# Side-chain changes in a minibinder against antitoxin HigA-1

The target is the antitoxin HigA-1 from Corynebacterium, possibly a single domain of it. Its binding site combines nonpolar and acidic helical surfaces with neighbouring loops, and the binder is a helical protein of 76 residues.

Target sequence: MSNSLTTTDTNNHADTEITPAPHPGEILALEFLEPMNLTQYRLAQDIGVAESQISKLIHGKISLTAPLAVRLAAYFGNSAEFWSGIQQSYDLFHARLTIDVSNIPTRKIA

Starting binder: MKEKDREKRRRRKRVWRFLLQFLKRLVRERGVDGFSREVFEELLELLEKLVDGDESEEDAAIIWKLINYLIKIINR

In silico complex, binder last:
């Protein structure tokens, strides 16, 4: 049978074709810690959390919670909504891969 | 170049594409206070082209700086 991969890009929705959402820990490591030459220990000390929490976040073992988003935003000079939005994008991307909704009816709201 | 290094580059490229798409959504939804939405959308499109064609270490450093600057401006 023919490969149909080439047709998915032309038939995409905003929700289904987009770049895979990375774990927020990957963004923290690659876009903040690594370029700034900032250690996990120094970050943890400066924002008042356990180093093990930062390590687990960077390795994708835990979610980025709202309290942690507030601390990171204060430290890096951006918003908690930036960090929480990244976590939400990650959660939704993976939920859509694993949750079968074909049997869930859409209820019309007038 | 080792395969580990090539894999790290691909990962960084995926992260950058995601961030640029994420930032474009924020600009459309919230705007950028005191700035033209159109200017930021064009800037993000240019960065997407740089990310897609990235072949040099100099380009990567420039891309990183621009993305981090935009993160601060858009998400302040």
């Amino acid at each position: 049978m023919s490969n149909s991969l080439t047709t998915t890009d032309t038939n995409n929705h905003a929700d289904t074709e987009i770049t895979p959402a990375p774990h927020p820990g990957e963004i923290l490591a690659l876009e903040f810690l690594e370029p700034m030459n900032l250690t996990q220990y120094r970050l943890a000390q400066d924002i008042g959390v356990a180093e093990s929490q930062i390590s687990k976040l960077i390795h994708g073992k835990i979610s980025l919670t709202a309290p942690l988003a507030v601390r990171l935003a204060a430290y890096f000079g951006n918003s908690a909504e930036f960090w929480s939005g990244i976590q939400q994008s990650y959660d939704l991307f993976h939920a859509r891969l694993t949750i079968d909704v074909s049997n869930i009816p859409t209820r019309k709201i007038a | 170049m080792k395969e580990k290094d090539r894999e790290k580059r691909r990962r960084r490229k995926r992260v950058w594409r995601f961030l640029l798409q994420f930032l474009k959504r924020l600009v459309r939804e919230r705007g950028v206070d005191g700035f033209s939405r159109e200017v930021f959308e064009e800037l993000l499109e240019l960065l997407e082209k740089l990310v897609d064609g990235d072949e040099s270490e100099e380009d990567a450093a420039i891309i990183w700086k621009l993305i981090n600057y935009l993160i601060k401006i858009i998400n302040r």

At the start, binder Val15, Phe18, Leu19 and Phe22 on helix 1 cover a surface that includes target Pro22, Ile27, Phe82 and Ile86. Binder helix 3 adds Trp64 and Ile71. All structures and effects on binding described here come from computation, not experiment. Each mutant is made from and compared with the incumbent, the best design up to that point.

## The Pro22 patch and the flanking helix 3 contacts

The first mutant combines p.Gln21Gly with p.Lys72Arg, and predicted affinity is essentially unchanged. Binder Gln21 only grazes target Thr19, and glycine has no lasting contact. Binder Lys72 brushes target Phe76 and Gly77, whereas arginine forms a hydrogen bond to the Phe76 backbone. The pair brings no net benefit despite that bond, and neither change is kept.

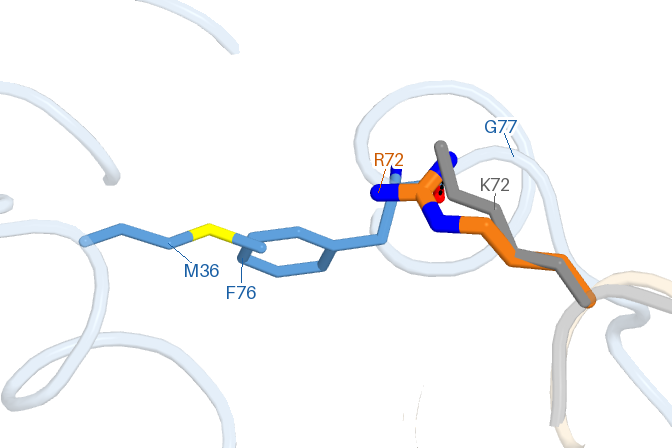
The p.Lys72Arg change near target Met36, Phe76 and Gly77, with the old side chain gray, the new one orange and target residues blue. Here and below, any dashes link polar atoms that lie close in one sampled model; some don't hold up in repeat predictions, and the text doesn't count them.

With p.Phe18Gln, predicted affinity falls sharply. The binder's phenylalanine lies against target Ala21, Pro22, Ile27, Ile86 and Ser89, while the glutamine mutant cannot be placed reliably on the target. A flexible, polar amide is probably a poor substitute for a ring on this mostly nonpolar patch.

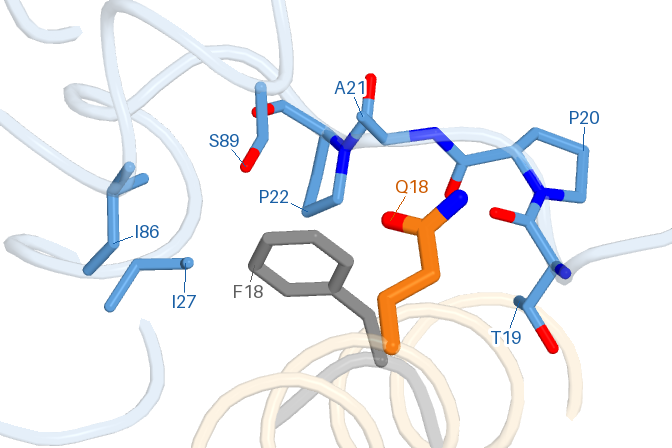
The p.Phe18Gln mutant laid onto the earlier pose, with target residues including Ala21, Pro22, Ile27 and Ile86.

The p.Trp64Ala mutant is about level with the incumbent by the score. Binder Trp64 donates a hydrogen bond to the backbone of target Glu31 and rests on Glu31 and Pro35, whereas alanine only just reaches Glu31. The large ring therefore seems to give little net benefit in this design. The starting sequence remains the incumbent.

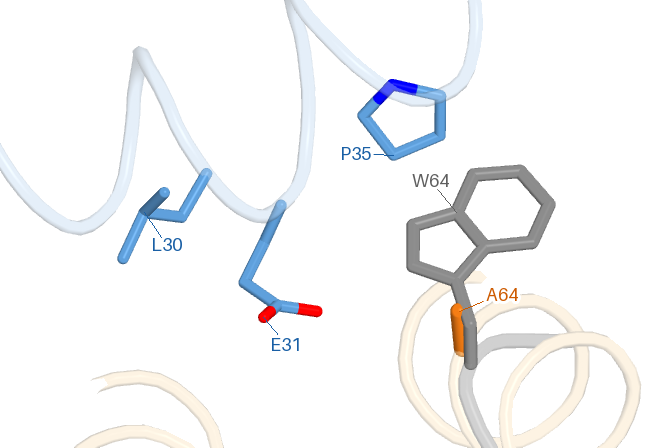
The p.Trp64Ala change beside target Leu30, Glu31 and Pro35.

Next, p.Phe18Val is predicted to weaken binding greatly. The ring that spanned target Pro22, Ile27 and Ile86 is gone, and no dependable binding geometry emerges. Valine is nonpolar but short and branched, which suggests that hydrophobic character without reach is insufficient here.

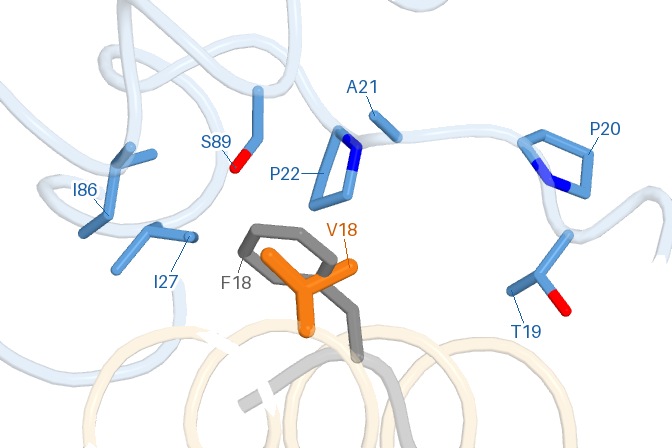
The p.Phe18Val change among target residues including Pro22, Ile27, Ile86 and Ser89.

A large decrease in predicted affinity follows p.Phe18Asn. The binder's placement is again uncertain, so no contacts can be assigned to asparagine. Being both smaller and more polar than phenylalanine, it presumably fails to cover the patch around target Pro22.

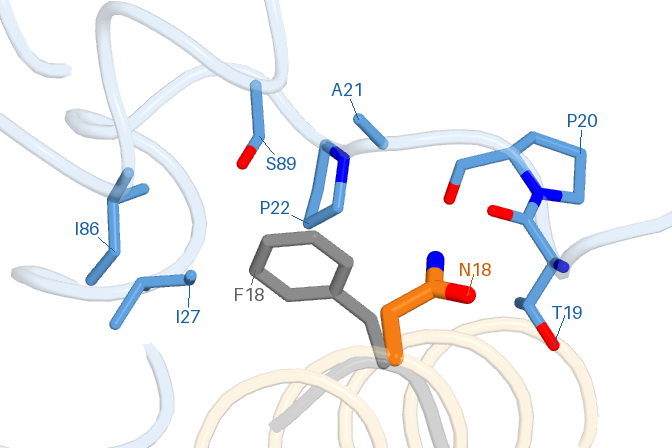
The p.Phe18Asn mutant laid onto the earlier pose, near target Ala21, Pro22, Ile27 and Ile86.

When p.Phe18Trp is paired with p.Gln21Leu, predicted affinity rises. Binder Trp18 retains target Ala21, Pro22, Ile86 and Ser89, and exchanges Ile27 for Thr19. Binder Leu21 gives up glutamine's faint contact with Thr19, and binder Val15 now meets target Leu30. The broader ring is a plausible source of the gain, but neither change is tested alone. Both enter the new incumbent.

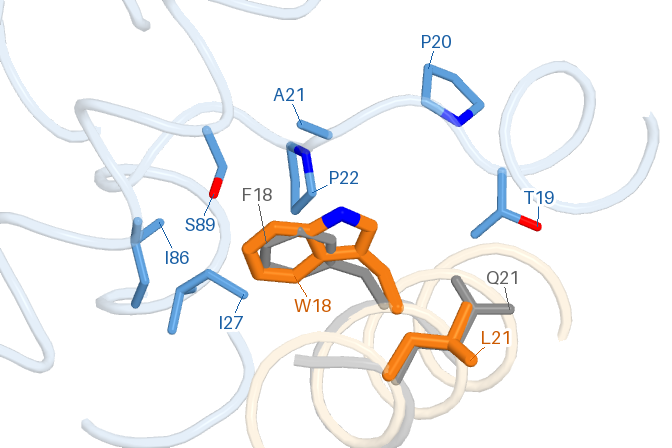
The p.Phe18Trp and p.Gln21Leu changes, with target residues including Thr19, Ala21, Pro22, Ile86 and Ser89.

## Around target Asn78, Glu81 and Phe82

The p.Ile71Thr change is predicted to strengthen binding. Like isoleucine, binder Thr71 sits against target Asn78 and Phe82, and it adds a hydrogen bond to Asn78. Threonine has both a methyl group and a hydroxyl, which probably suits this boundary between an aromatic ring and a polar loop. The change is carried forward.

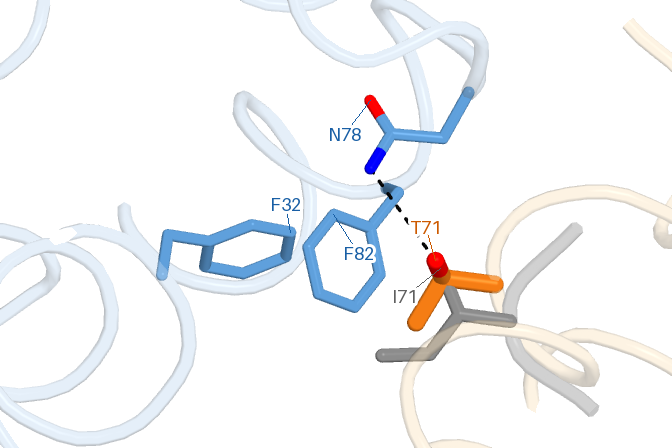
The p.Ile71Thr change beside target Phe32, Asn78 and Phe82.

The p.Leu19Phe mutant is far inferior by the score. Phenylalanine touches the same target residues as leucine: Ile27, Glu31 and Phe82. Elsewhere, binder Arg11, Arg14 and Leu23 lose target Leu30, Thr19 and Phe82, respectively, while new contacts include a hydrogen bond from binder Trp18 to the target Thr16 backbone. The rigid ring may fit this space poorly and disturb its neighbours.

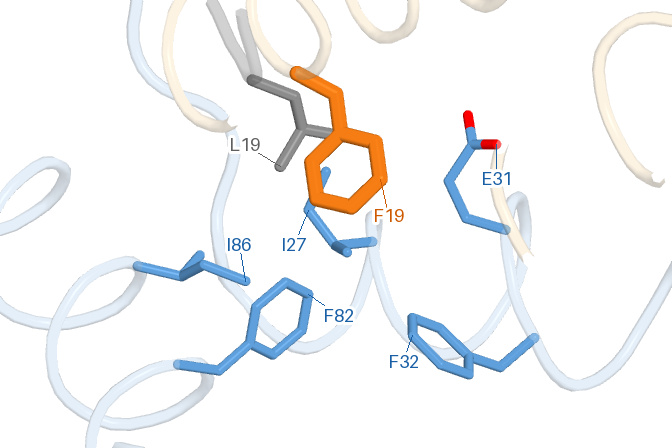
The p.Leu19Phe change among target Ile27, Glu31, Phe32, Phe82 and Ile86.

Predicted affinity decreases with p.Arg30Asn. In the incumbent, binder Arg30 lies along target Glu81 and forms a salt bridge with it. The shorter, neutral asparagine finds no stable partner, and binder Arg14 also parts from target Thr19. Loss of the charge pair is the likeliest explanation.

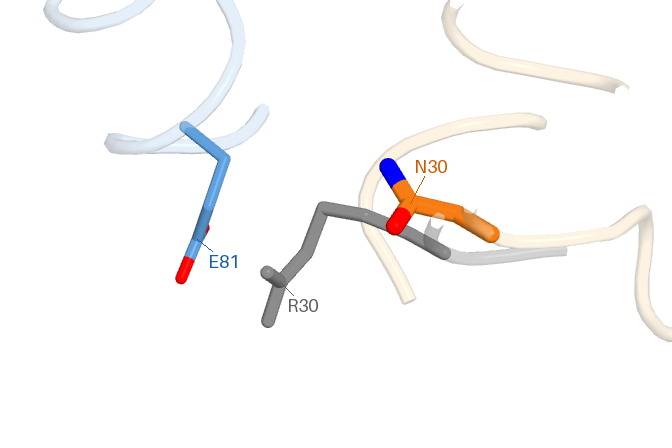
The p.Arg30Asn change opposite target Glu81.

For p.Thr71Asn, predicted affinity falls steeply. Asparagine still touches target Phe82 but loses both the hydrogen bond and the close fit with Asn78. Binder Leu26 also leaves target Phe82, and binder Arg14 leaves target Thr19. Since isoleucine and threonine both contact Asn78, their shared branching near the backbone may matter, and polarity alone appears insufficient.

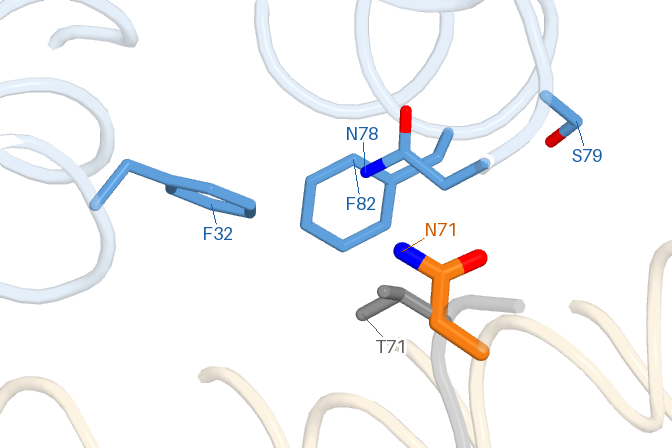
The p.Thr71Asn change near target Phe32, Asn78, Ser79 and Phe82.

## The helix 1 face and the target's acidic edge

The charge reversal p.Lys8Glu is predicted to weaken binding. Binder Lys8 forms a salt bridge with target Glu34, whereas glutamate puts a negative charge beside it and is probably repelled. Binder Arg12 takes up a salt bridge with Glu34, apparently without making up the loss, and binder Trp64 no longer rests against target Glu31.

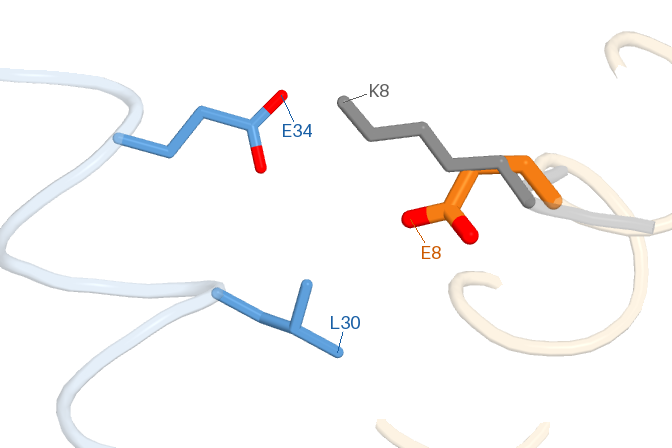
The p.Lys8Glu change beside target Leu30 and Glu34.

Together, p.Arg14His and p.Leu19Gln produce a large decrease in predicted affinity. Binder position 14 moves from target Thr19 to Pro20, where histidine forms a hydrogen bond to the backbone. Binder Gln19 keeps target Ile27 and Glu31 but loses Phe82, as do binder Leu23 and Leu26, although binder Val15 and Lys72 gain contacts. A polar amide may disrupt the nonpolar cluster around Phe82, but the histidine could also contribute.

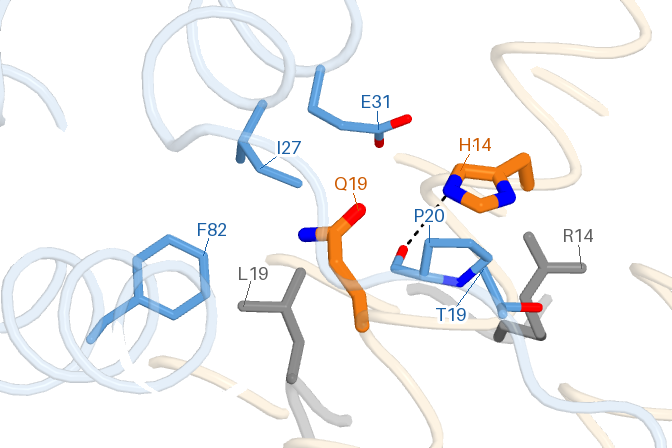
The p.Leu19Gln and p.Arg14His changes with target Thr19, Pro20, Ile27, Glu31 and Phe82.

The mutant carrying p.Arg14Lys and p.Phe22Leu is greatly inferior by the score. Lysine does not maintain arginine's contact with target Thr19, and leucine holds none of the ring's contacts with target Phe82, Gly85 and Ile86. The binder shifts, separating its Leu23 from target Phe82 and breaking the hydrogen bond between its Thr71 and target Asn78. Binder Phe22 may help seat the helix, though the two changes cannot be judged separately.

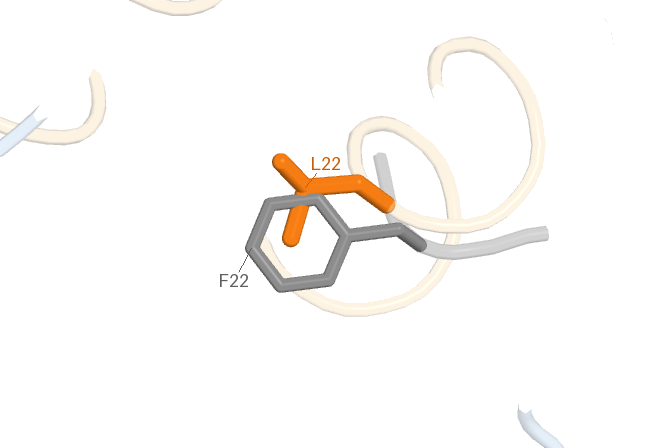
The p.Phe22Leu change, with the old binder laid onto the new pose and no target residue near enough to draw.

Applied to the present incumbent, p.Trp64Ala increases predicted affinity. Binder Trp64 touches target Glu31, Pro35 and Met36 and bonds to the Glu31 backbone, while alanine keeps only Pro35. Binder Arg12 gains a salt bridge with target Glu31 and a hydrogen bond to the Leu30 backbone. Meanwhile, binder Lys8 loses its pairing with target Glu34, and binder Arg11 no longer lies against target Glu26 and Leu30.

Removing the bulky ring may let helix 1 settle differently along this edge. The same change is neutral in the starting design, so its value appears to depend on the changes adopted since. This mutant becomes the incumbent.

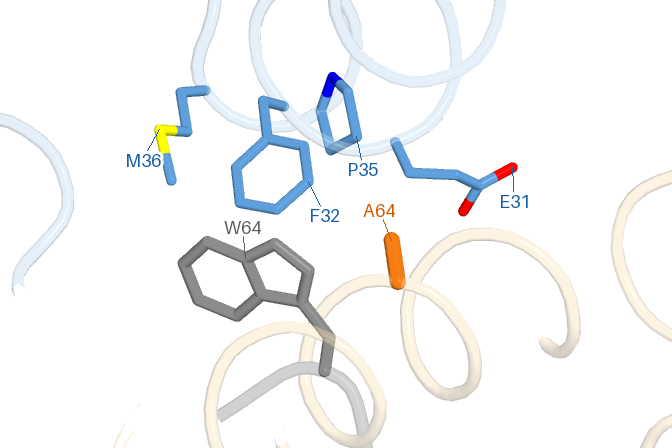
The p.Trp64Ala change near target Glu31, Phe32, Pro35 and Met36.

## The rim near target Ser79 and Asn12

Predicted affinity holds roughly steady with p.Arg76Pro. Binder Arg76 leans on target Ser79, whereas proline only skims Ser79 and Glu81. Binder Arg25 loses contacts with target His13 and Thr16, and the salt bridge from binder Arg30 to target Glu81 disappears. The contacts do not explain why these losses cost so little, and the incumbent stands.

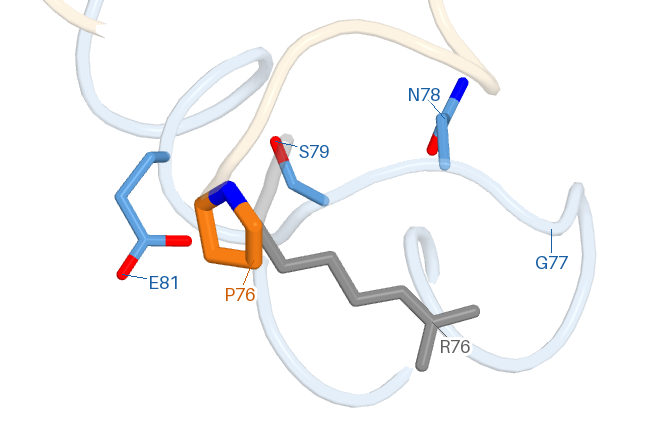
The p.Arg76Pro change beside target Gly77, Asn78, Ser79 and Glu81.

With p.Arg28Tyr, predicted affinity falls. Binder Arg28 has only a glancing contact with target Asn12, while tyrosine lies against Thr7. Binder Leu19 and Lys72 gain contacts, but binder Arg12 loses its bonds to target Leu30 and Glu31, and binder Arg25 its hydrogen bond to target Thr16. These polar losses may outweigh the added packing.

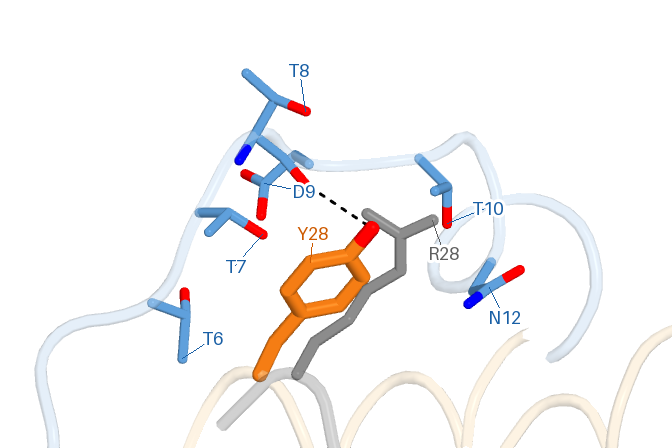
The p.Arg28Tyr change near target Thr6 through Thr10 and Asn12.

Combining p.Asp52Ala with p.Asn75Phe is predicted to weaken binding severely. Binder position 52, on helix 2, has no persistent target contact in either form. At binder position 75, a light touch on target Ser79 becomes fuller contact with Ser79 and Glu81. Binder Arg12 loses its bonds to target Leu30 and Glu31, while binder Lys8 and Arg11 regain earlier contacts. The ring may suit this polar rim poorly, or losing aspartate may affect the binder itself. Neither change is kept.

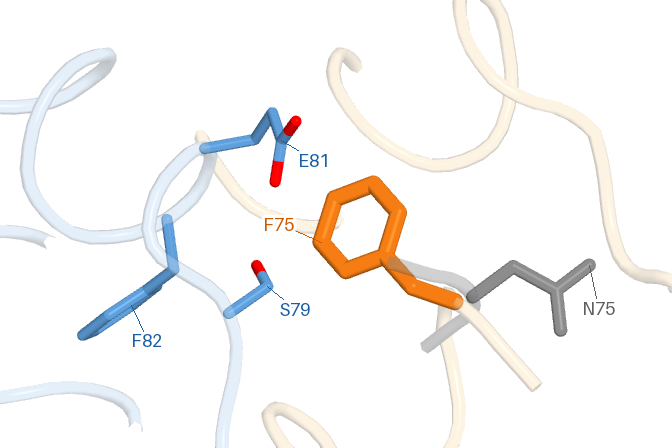
The p.Asn75Phe change beside target Ser79, Glu81 and Phe82.

## The interface as a whole

The best design carries p.Phe18Trp, p.Gln21Leu, p.Trp64Ala and p.Ile71Thr. It is far superior to the start by the score, and its interface is predicted with confidence.

Final binder: MKEKDREKRRRRKRVWRWLLLFLKRLVRERGVDGFSREVFEELLELLEKLVDGDESEEDAAIIAKLINYLTKIINR

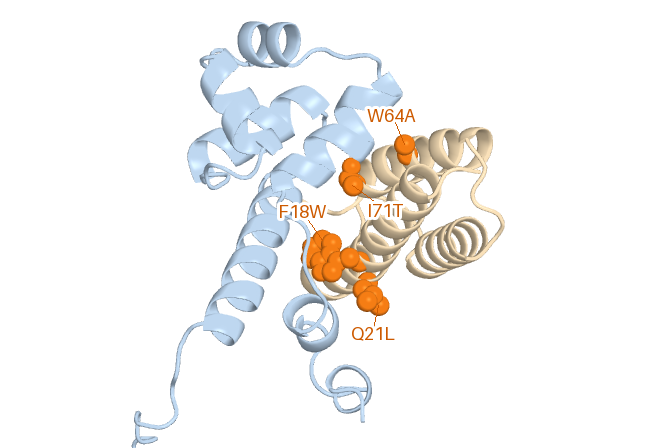
The whole final complex, with the target pale blue, the binder pale orange and side chains that differ from the start as orange spheres.

The predictions favor a nonpolar centre on binder helix 1. Position 18 needs a large aromatic side chain over target Ala21, Pro22 and Ile86, with tryptophan in the best design. Target Phe82 is best covered by binder Leu19, Phe22, Leu23 and Leu26, although the case for Phe22 rests on a paired change and that for Leu23 and Leu26 on contacts alone. On helix 3, threonine is preferred at position 71, where it bonds to target Asn78, and alanine at 64 once the other adopted changes are present.

Around this centre, the predictions favor positive side chains facing the target's glutamates, with binder Arg11, Arg12 and Arg30 opposite Glu26, Glu31 and Glu81, respectively. They argue against small or polar residues at binder position 18, phenylalanine and possibly glutamine at 19, asparagine at 30 or 71, and negative charge at 8. Aromatic rings at the rim, at 28 and perhaps 75, are also disfavored, even though they add local contacts.